# A nanobody against the helical face of a Tsi6 domain

A protein surface that sets acidic, hydrophobic and basic side chains close together poses a problem of placement. A binder must cover the nonpolar atoms while offering each nearby charge either a partner or access to water. The target here, a bacterial Tsi6 domain-containing protein, presents such a surface on its helices.

Target sequence: MTKDKAIDIVVYTLEKSFEILQNNSTWQPIVSVRNQLKYILEALRNENDRFKLNEINIGLYAVREFENDYNDFADRLHEVSGICRLMIKGKL

Starting nanobody sequence: EVQLVESGGGLVQAGGSLRLFCAASGFDVEDYLMAWLRQAPGKRREWVALIDFNGNIEYADSVKDRFTISRDNAKNTVSLQMNSLKPEDTAIYFCAREGPRPYTLWGQGTQVTVSS

Backbone model:
Amino acid sequence: MTKDKAIDIVVYTLEKSFEILQNNSTWQPIVSVRNQLKYILEALRNENDRFKLNEINIGLYAVREFENDYNDFADRLHEVSGICRLMIKGKL
Amino acid sequence: EVQLVESGGGLVQAGGSLRLFCAASGFDVEDYLMAWLRQAPGKRREWVALIDFNGNIEYADSVKDRFTISRDNAKNTVSLQMNSLKPEDTAIYFCAREGPRPYTLWGQGTQVTVSS
């Protein structure tokens, strides 16, 4: 997986996070997921550090909150979780 | 070859305990979100417990305080300790590694039957 492809996946997932629920939602899981996706994108673009990657838990939210009612979005969260794993391993 | 093999299922009386094991090969369990799910007859598959690559642990409300997920990185296994079992815990239990559908890796499952 290339860095450019990883950026495309994170951008798409972030855009979807605003499409599946109202953009002004205060529901903690979607707010947390949106904030984590923004951080991951910034880190991937070298616009932020990578120190908080070990605090990412979007895969947990995918299983707990989104798998049943938003399964395509849950799949995107699992993809981004995999991107974070590669970033932590120094492979992205 | 990537593979998951569950074991430890069986028949137990209500109030009893069982420990399930999931042996992984072809990848390191510490690198993925690993989960236990279950499927009772006539019901959809539901998640039970998970441990993610950062070590965060979550339980379904129905099993919280009774079940404990653990990971042994040296043995490359994930375990589920199930205490205070109830008849409604009767199901096939599956070990799973996270991934987008259809690429989620599943074991074959192990039957747990709790008699009243």

All structures and outcomes described here come from model predictions, not from experiments. Residues are numbered sequentially along each chain, without an antibody numbering scheme.

In the starting complex, the nanobody's L33, W47 and L50 cover a patch around target G59, L60 and V63. Its CDR3 reaches the acidic target residues D72 and D75, while CDR1 meets the basic R85 and K89. Each variant is built on the best design so far and compared with it, and replacements are carried forward only when they improve on it.

## CDR3 and the acidic helix

The change from E to D at position 98 is predicted to hurt binding severely. The binder's E98 hydrogen bonds to target H78 and S81, whereas the aspartate variant yields no reliable complex. Aspartate keeps the charge but is one methylene shorter, so it may hold a carboxylate in the interface without reaching those partners.

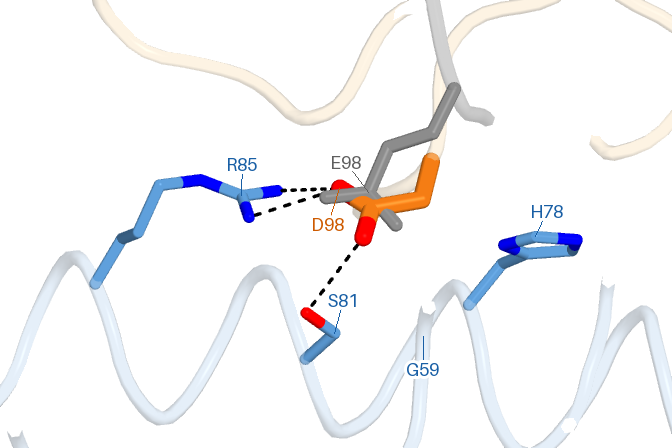
E to D at position 98 near target G59, H78, S81 and R85, with the old side chain in gray, the new one in orange and target residues in blue. The close-ups each come from a single predicted structure, whose polar contacts are dashed; the text counts only contacts that most of the models share.

With R to N at position 101 in place, predicted binding falls. The arginine forms salt bridges with target D72 and D75, lies against N71, and hydrogen bonds to D75 through its backbone. Asparagine makes no lasting contact, and the binder's neighboring P100 also leaves D75. A short, neutral amide appears to lack both the reach and the charge for this patch.

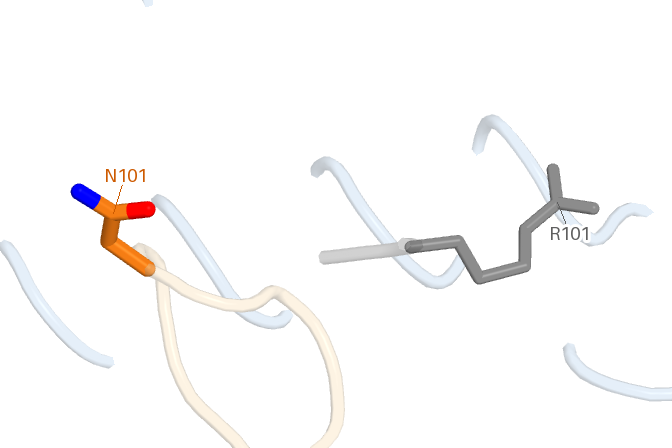
R to N at position 101, with the old binder laid onto the new pose and no target residue near enough to draw.

## The hydrophobic patch and the loops around it

The next variant combines Y to W at position 32 with L to Y at position 50, and it is predicted to bind far more loosely than the best design so far. Originally the binder's Y32 rests on target R85, and its L50 on L60 and V63. The variant has no dependable binding geometry. Crowding by the larger ring at 50 is plausible, but the pair cannot establish which replacement is responsible.

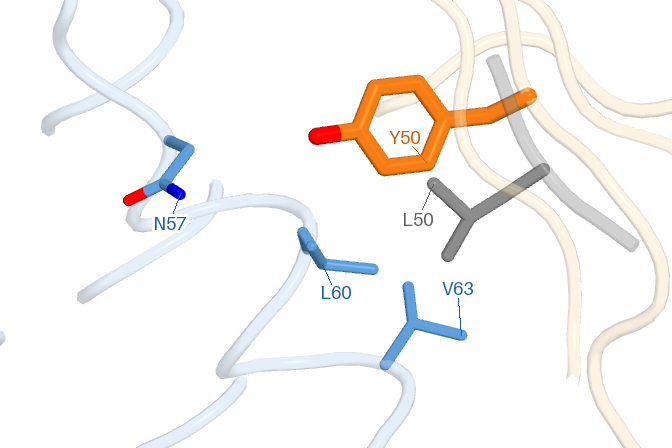
L to Y at position 50, beside target N57, L60 and V63.

Incorporating D to Y at position 52 is expected to reduce affinity sharply. The aspartate only grazes target I56, N57 and L60, yet with tyrosine no convincing complex forms. A lightly contacting residue need not have spare room around it, and the ring may obstruct the approach of CDR2.

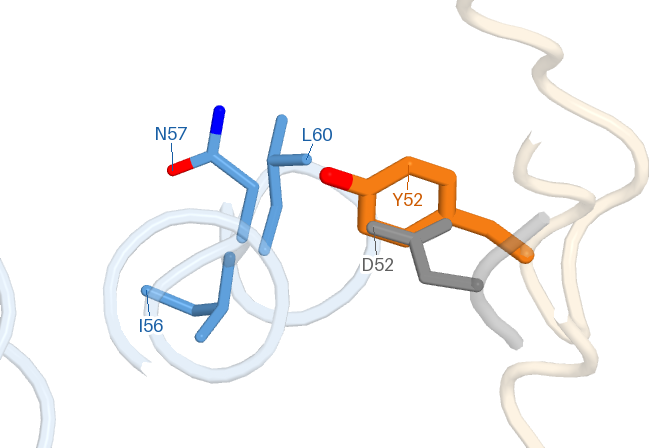
D to Y at position 52, beside target I56, N57 and L60.

Changing G to Q at position 99 hurts modelled binding. Glycine brushes target H78, and glutamine adds only a glancing contact with D75, while the binder's R101 loses its packing against target N71. The added side chain may disturb a loop conformation that glycine permits.

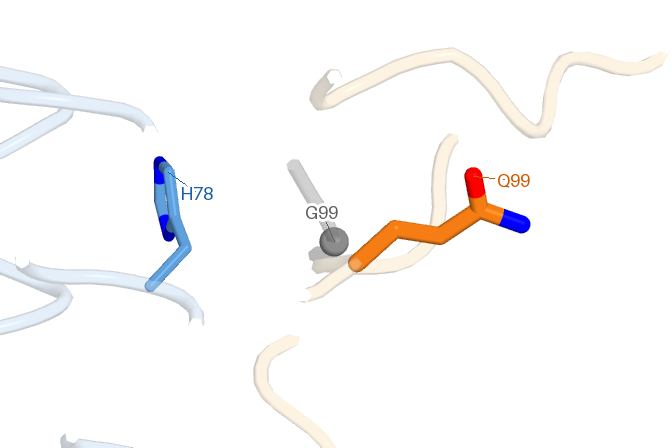
G to Q at position 99, beside target H78.

With N to S at position 56 and P to T at position 100 in place, predicted binding stays about level. Serine gives up the asparagine's faint contacts with target I56, N57 and L60, and threonine lies against target E79 where proline met D75. The binder's N54 loses hydrogen bonds to the target backbone at L53 and I56, while its R44 gains contact with target N68. Gains and losses may cancel, and neither replacement is kept.

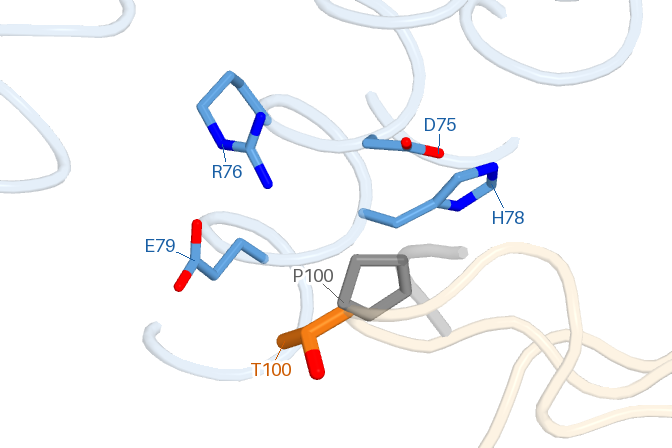
P to T at position 100, near target D75, R76, H78 and E79.

A variant with Y to Q at position 32 is computed to be a looser binder than the best design so far. Tyrosine lies against target R85, which glutamine hardly reaches. The binder's N56 gains contact with target L60, but its L33 leaves V63 and its R101 loses the backbone hydrogen bond to D75. The cost may lie in these wider adjustments as much as at R85.

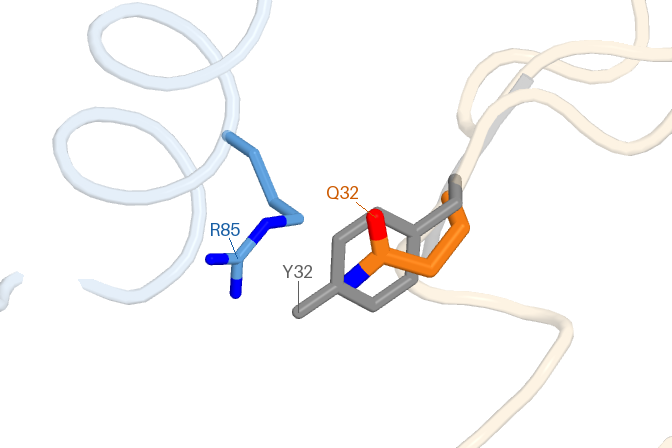
Y to Q at position 32, beside target R85.

Incorporating L to V at position 33 is predicted to reduce affinity. Leucine spans target G59 and V63, whereas the shorter valine meets G59 and L60. Contact with target L60 also passes from the binder's E58 to its D52. Valine is hydrophobic too, but its branching near the backbone probably fits this shallow surface less well.

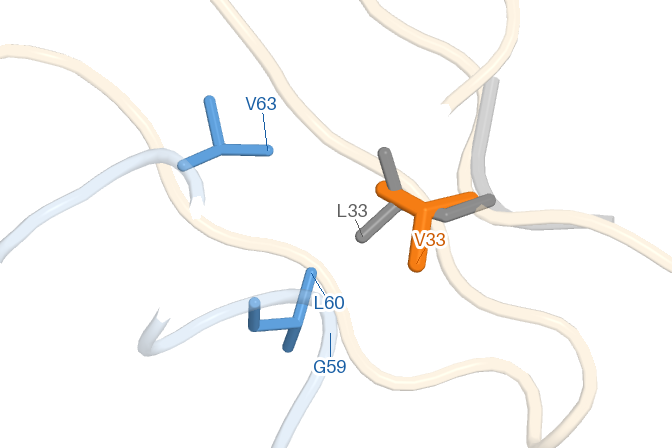
L to V at position 33, near target G59, L60 and V63.

The change from E to R at position 58 hurts predicted binding. Glutamate touches target L60 and forms a salt bridge with R64. Arginine touches both but sets a positive charge beside another. Repulsion is the likely cost, and new contacts from the binder's L33 and D52 to target L60 do not make up for it.

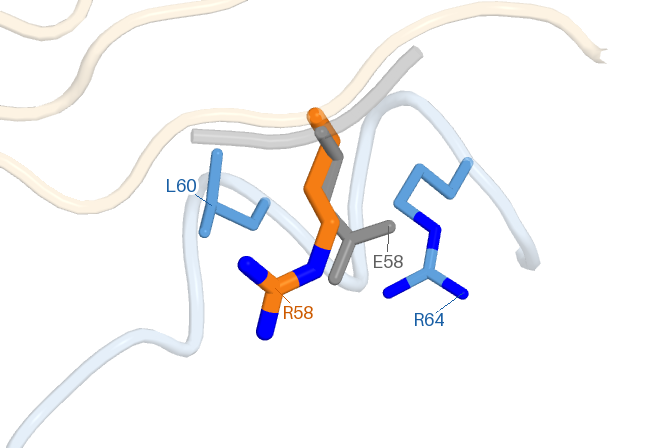
E to R at position 58, beside target L60 and R64.

With F to L at position 53 and R to K at position 101 in place, computed binding falls steeply. The binder's F53 had covered target I88, and its R101 had bridged D72 and D75, but the variant settles into no credible complex. Leucine offers less surface than a ring, and lysine fewer hydrogen bonding directions than arginine. Either or both could matter.

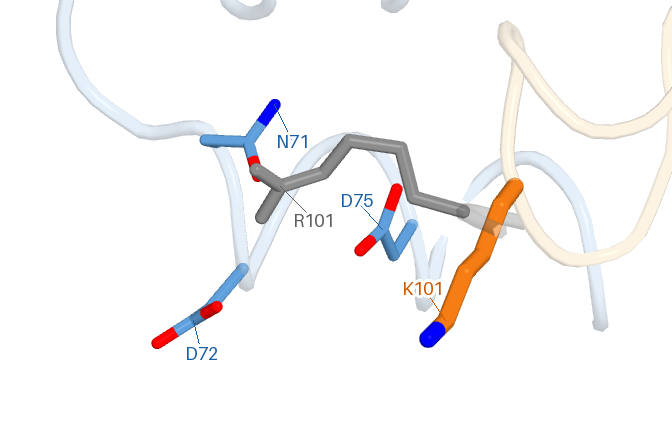
R to K at position 101, near target N71, D72 and D75.

The variant carrying L to Y at position 33 is modelled as a much looser binder than the best design so far. The leucine's contacts with target G59 and V63 give way to an uncertain binding geometry. Taken with the valine result, this suggests a space suited to leucine, which a smaller residue fills poorly and an aromatic ring overfills.

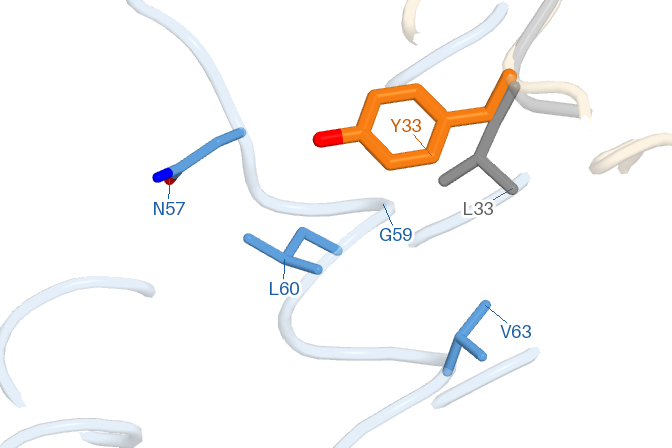
L to Y at position 33, near target N57, G59, L60 and V63.

Incorporating L to M at position 50 is expected to leave affinity essentially unaltered. Methionine covers target L60 and V63 just as leucine does. Nearby, the binder's L33 trades V63 for L60, which its D52 also meets. A flexible nonpolar chain of similar size seems to serve equally well, and the starting design remains the best so far.

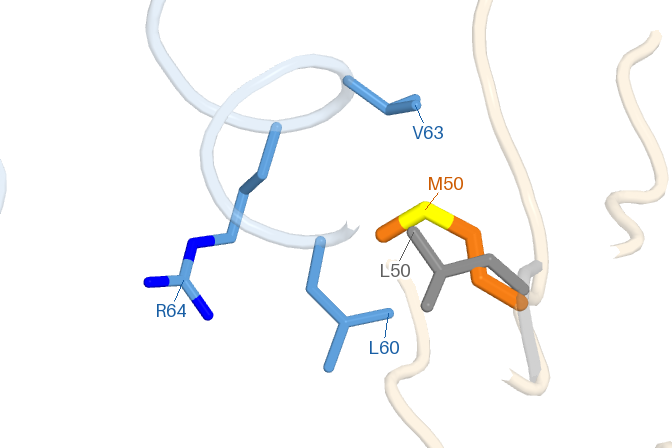
L to M at position 50, near target L60, V63 and R64.

## The target's arginines

Changing Y to W at position 32 together with E to A at position 58 is predicted to help binding greatly. Tryptophan lies against target R85 as tyrosine did, and alanine keeps contact with target L60 while giving up the salt bridge to R64. The contacts do not explain the gain, and neither replacement can be credited alone. The result does suggest that the salt bridge is dispensable, and that the tyrosine at 50 was the likelier trouble in the earlier W32 variant. Both replacements are carried forward.

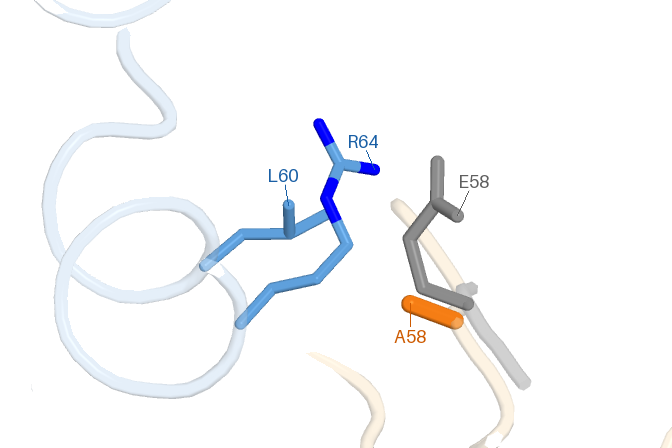
E to A at position 58, beside target L60 and R64.

With W to N at position 32 in place, predicted binding rises further. Asparagine makes no persistent target contact, but the binder's D31 now forms a salt bridge with target R85, retaining its charge pairing with K89 despite looser packing there. The binder's F53 gains target S81, and its D52 takes over from A58 against L60. Removing the ring may free R85 to pair with D31, although glutamine brought no such pairing in the earlier background. N32 joins A58 in the best design so far.

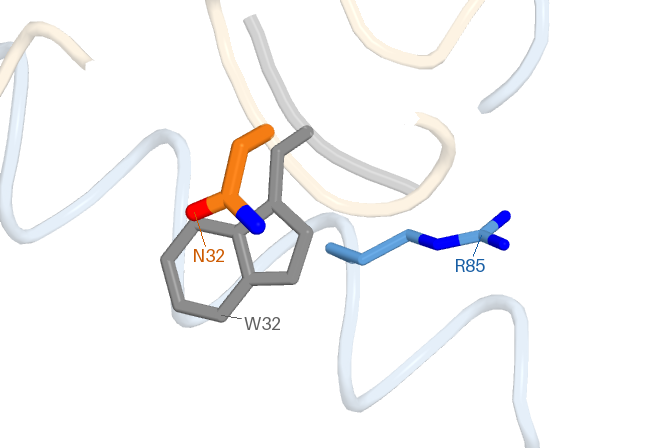
W to N at position 32, beside target R85.

## The charged flanks and the surface between them

A variant combining D to G at position 52 with R to P at position 101 is predicted to bind far more loosely than the best design so far. The binder's D52 had touched target L60, and its R101 had engaged N71, D72 and D75. No trustworthy complex remains. Proline removes both the charge and the backbone NH, while glycine may loosen CDR2, and their effects cannot be separated.

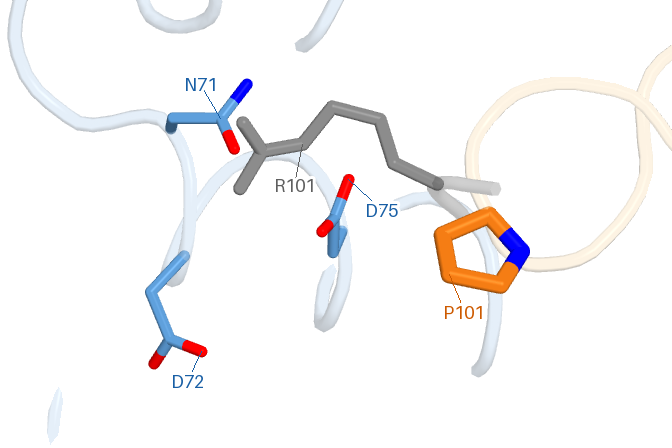
R to P at position 101, near target N71, D72 and D75.

Incorporating F to Y at position 53 and R to H at position 101 is expected to reduce affinity greatly. Phenylalanine covers target S81, C84, R85 and I88, of which tyrosine keeps only R85 and I88. Histidine exchanges the arginine's network for a backbone hydrogen bond to target E79. The whole nanobody shifts, and its D31 loses the salt bridges to target R85 and K89, despite new hydrogen bonds from CDR1. Both charged flanks are disrupted, though the share of each replacement is unknown.

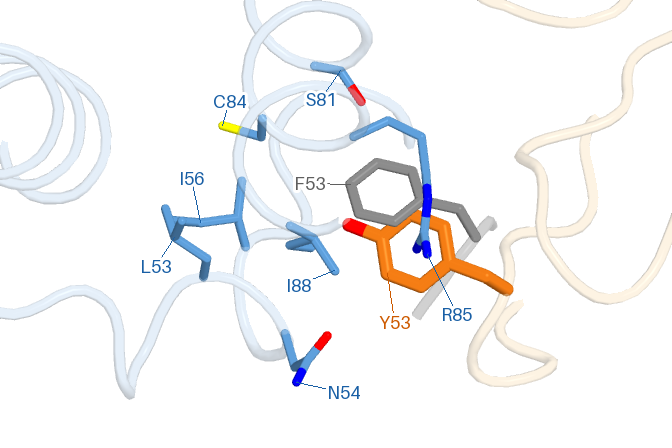
F to Y at position 53, near target L53, N54, I56, S81, C84, R85 and I88.

The change from D to E at position 31 is predicted to hurt binding badly. Aspartate pairs with both target R85 and K89, whereas glutamate pairs only with K89, and the binder's F53 loses contact with target C84. The extra methylene probably carries the carboxylate beyond the spot where the two basic residues can share it.

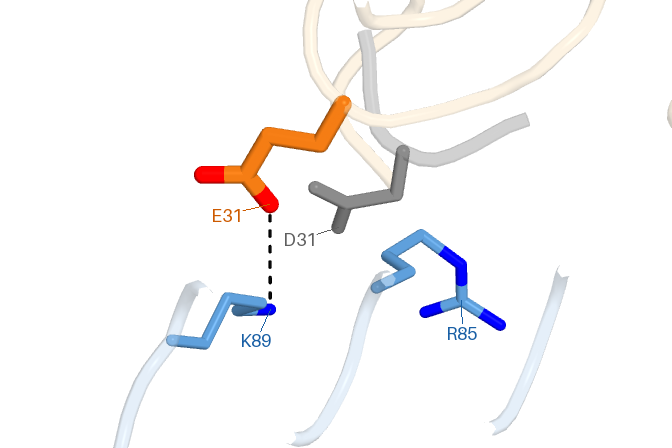
D to E at position 31, beside target R85 and K89.

With E to M at position 98 in place, modelled binding rises. In the best design so far, the glutamate no longer hydrogen bonds to target H78 and S81, but lies against V63 and near the like charge of E67. Methionine keeps the V63 contact without that charge, and the binder's D31 regains packing against target K89. As the aspartate variant also suggested, a carboxylate without good partners seems costly here. M98 is kept.

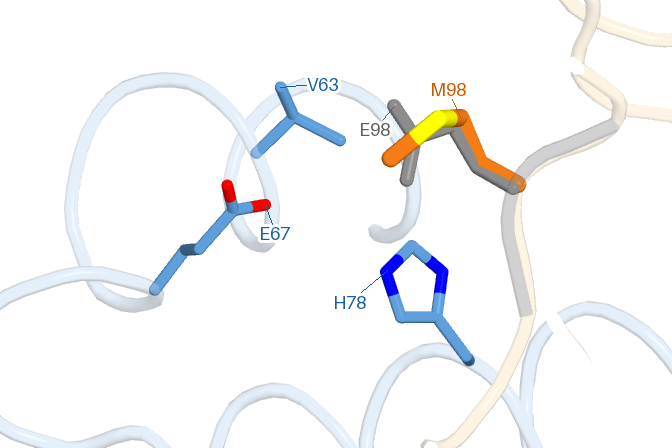
E to M at position 98, near target V63, E67 and H78.

## What the surface asks of a binder

The best design overall carries N32, A58 and M98. It is predicted to bind far better than the starting nanobody, and its interface is modelled with confidence.

Final sequence: EVQLVESGGGLVQAGGSLRLFCAASGFDVEDNLMAWLRQAPGKRREWVALIDFNGNIAYADSVKDRFTISRDNAKNTVSLQMNSLKPEDTAIYFCARMGPRPYTLWGQGTQVTVSS

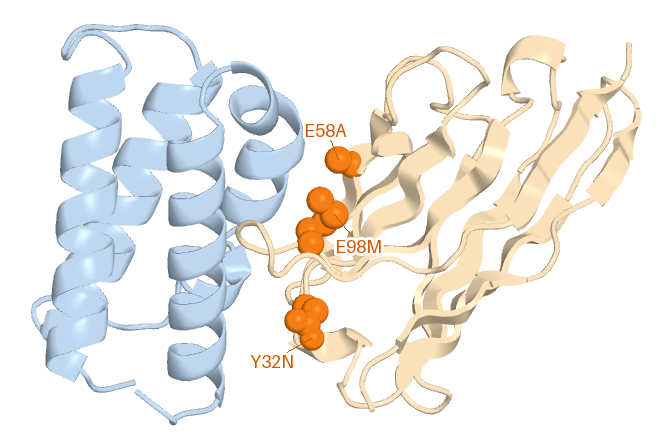
The final complex, with the target in pale blue, the binder in pale orange and the side chains that differ from the start as orange spheres.

The predictions favor a precisely placed charge on each flank. Binder position 101 suits arginine, which spans target D72 and D75, and every variant lacking it fares worse. Position 31 suits aspartate, shared between target R85 and K89, with an asparagine at 32 that appears to leave room for the pairing.

Between the flanks, the predictions favor nonpolar side chains of fitting size: leucine at 33 over target G59, leucine or methionine at 50 over L60 and V63, and methionine at 98 against V63. The binder's W47 also covers target V63 and R64, its F53 rests on the helix around I88, and its N54 hydrogen bonds to the target backbone, though none of these is varied alone. Alanine is sufficient at 58, and glycine is preferred to glutamine at 99.

The features to avoid, by these predictions, are bulky rings at 33 and 52 and probably 50, a positive charge facing target R64, and an unpartnered acid near target E67. Even a replacement that preserves charge can be costly when it moves that charge by one methylene.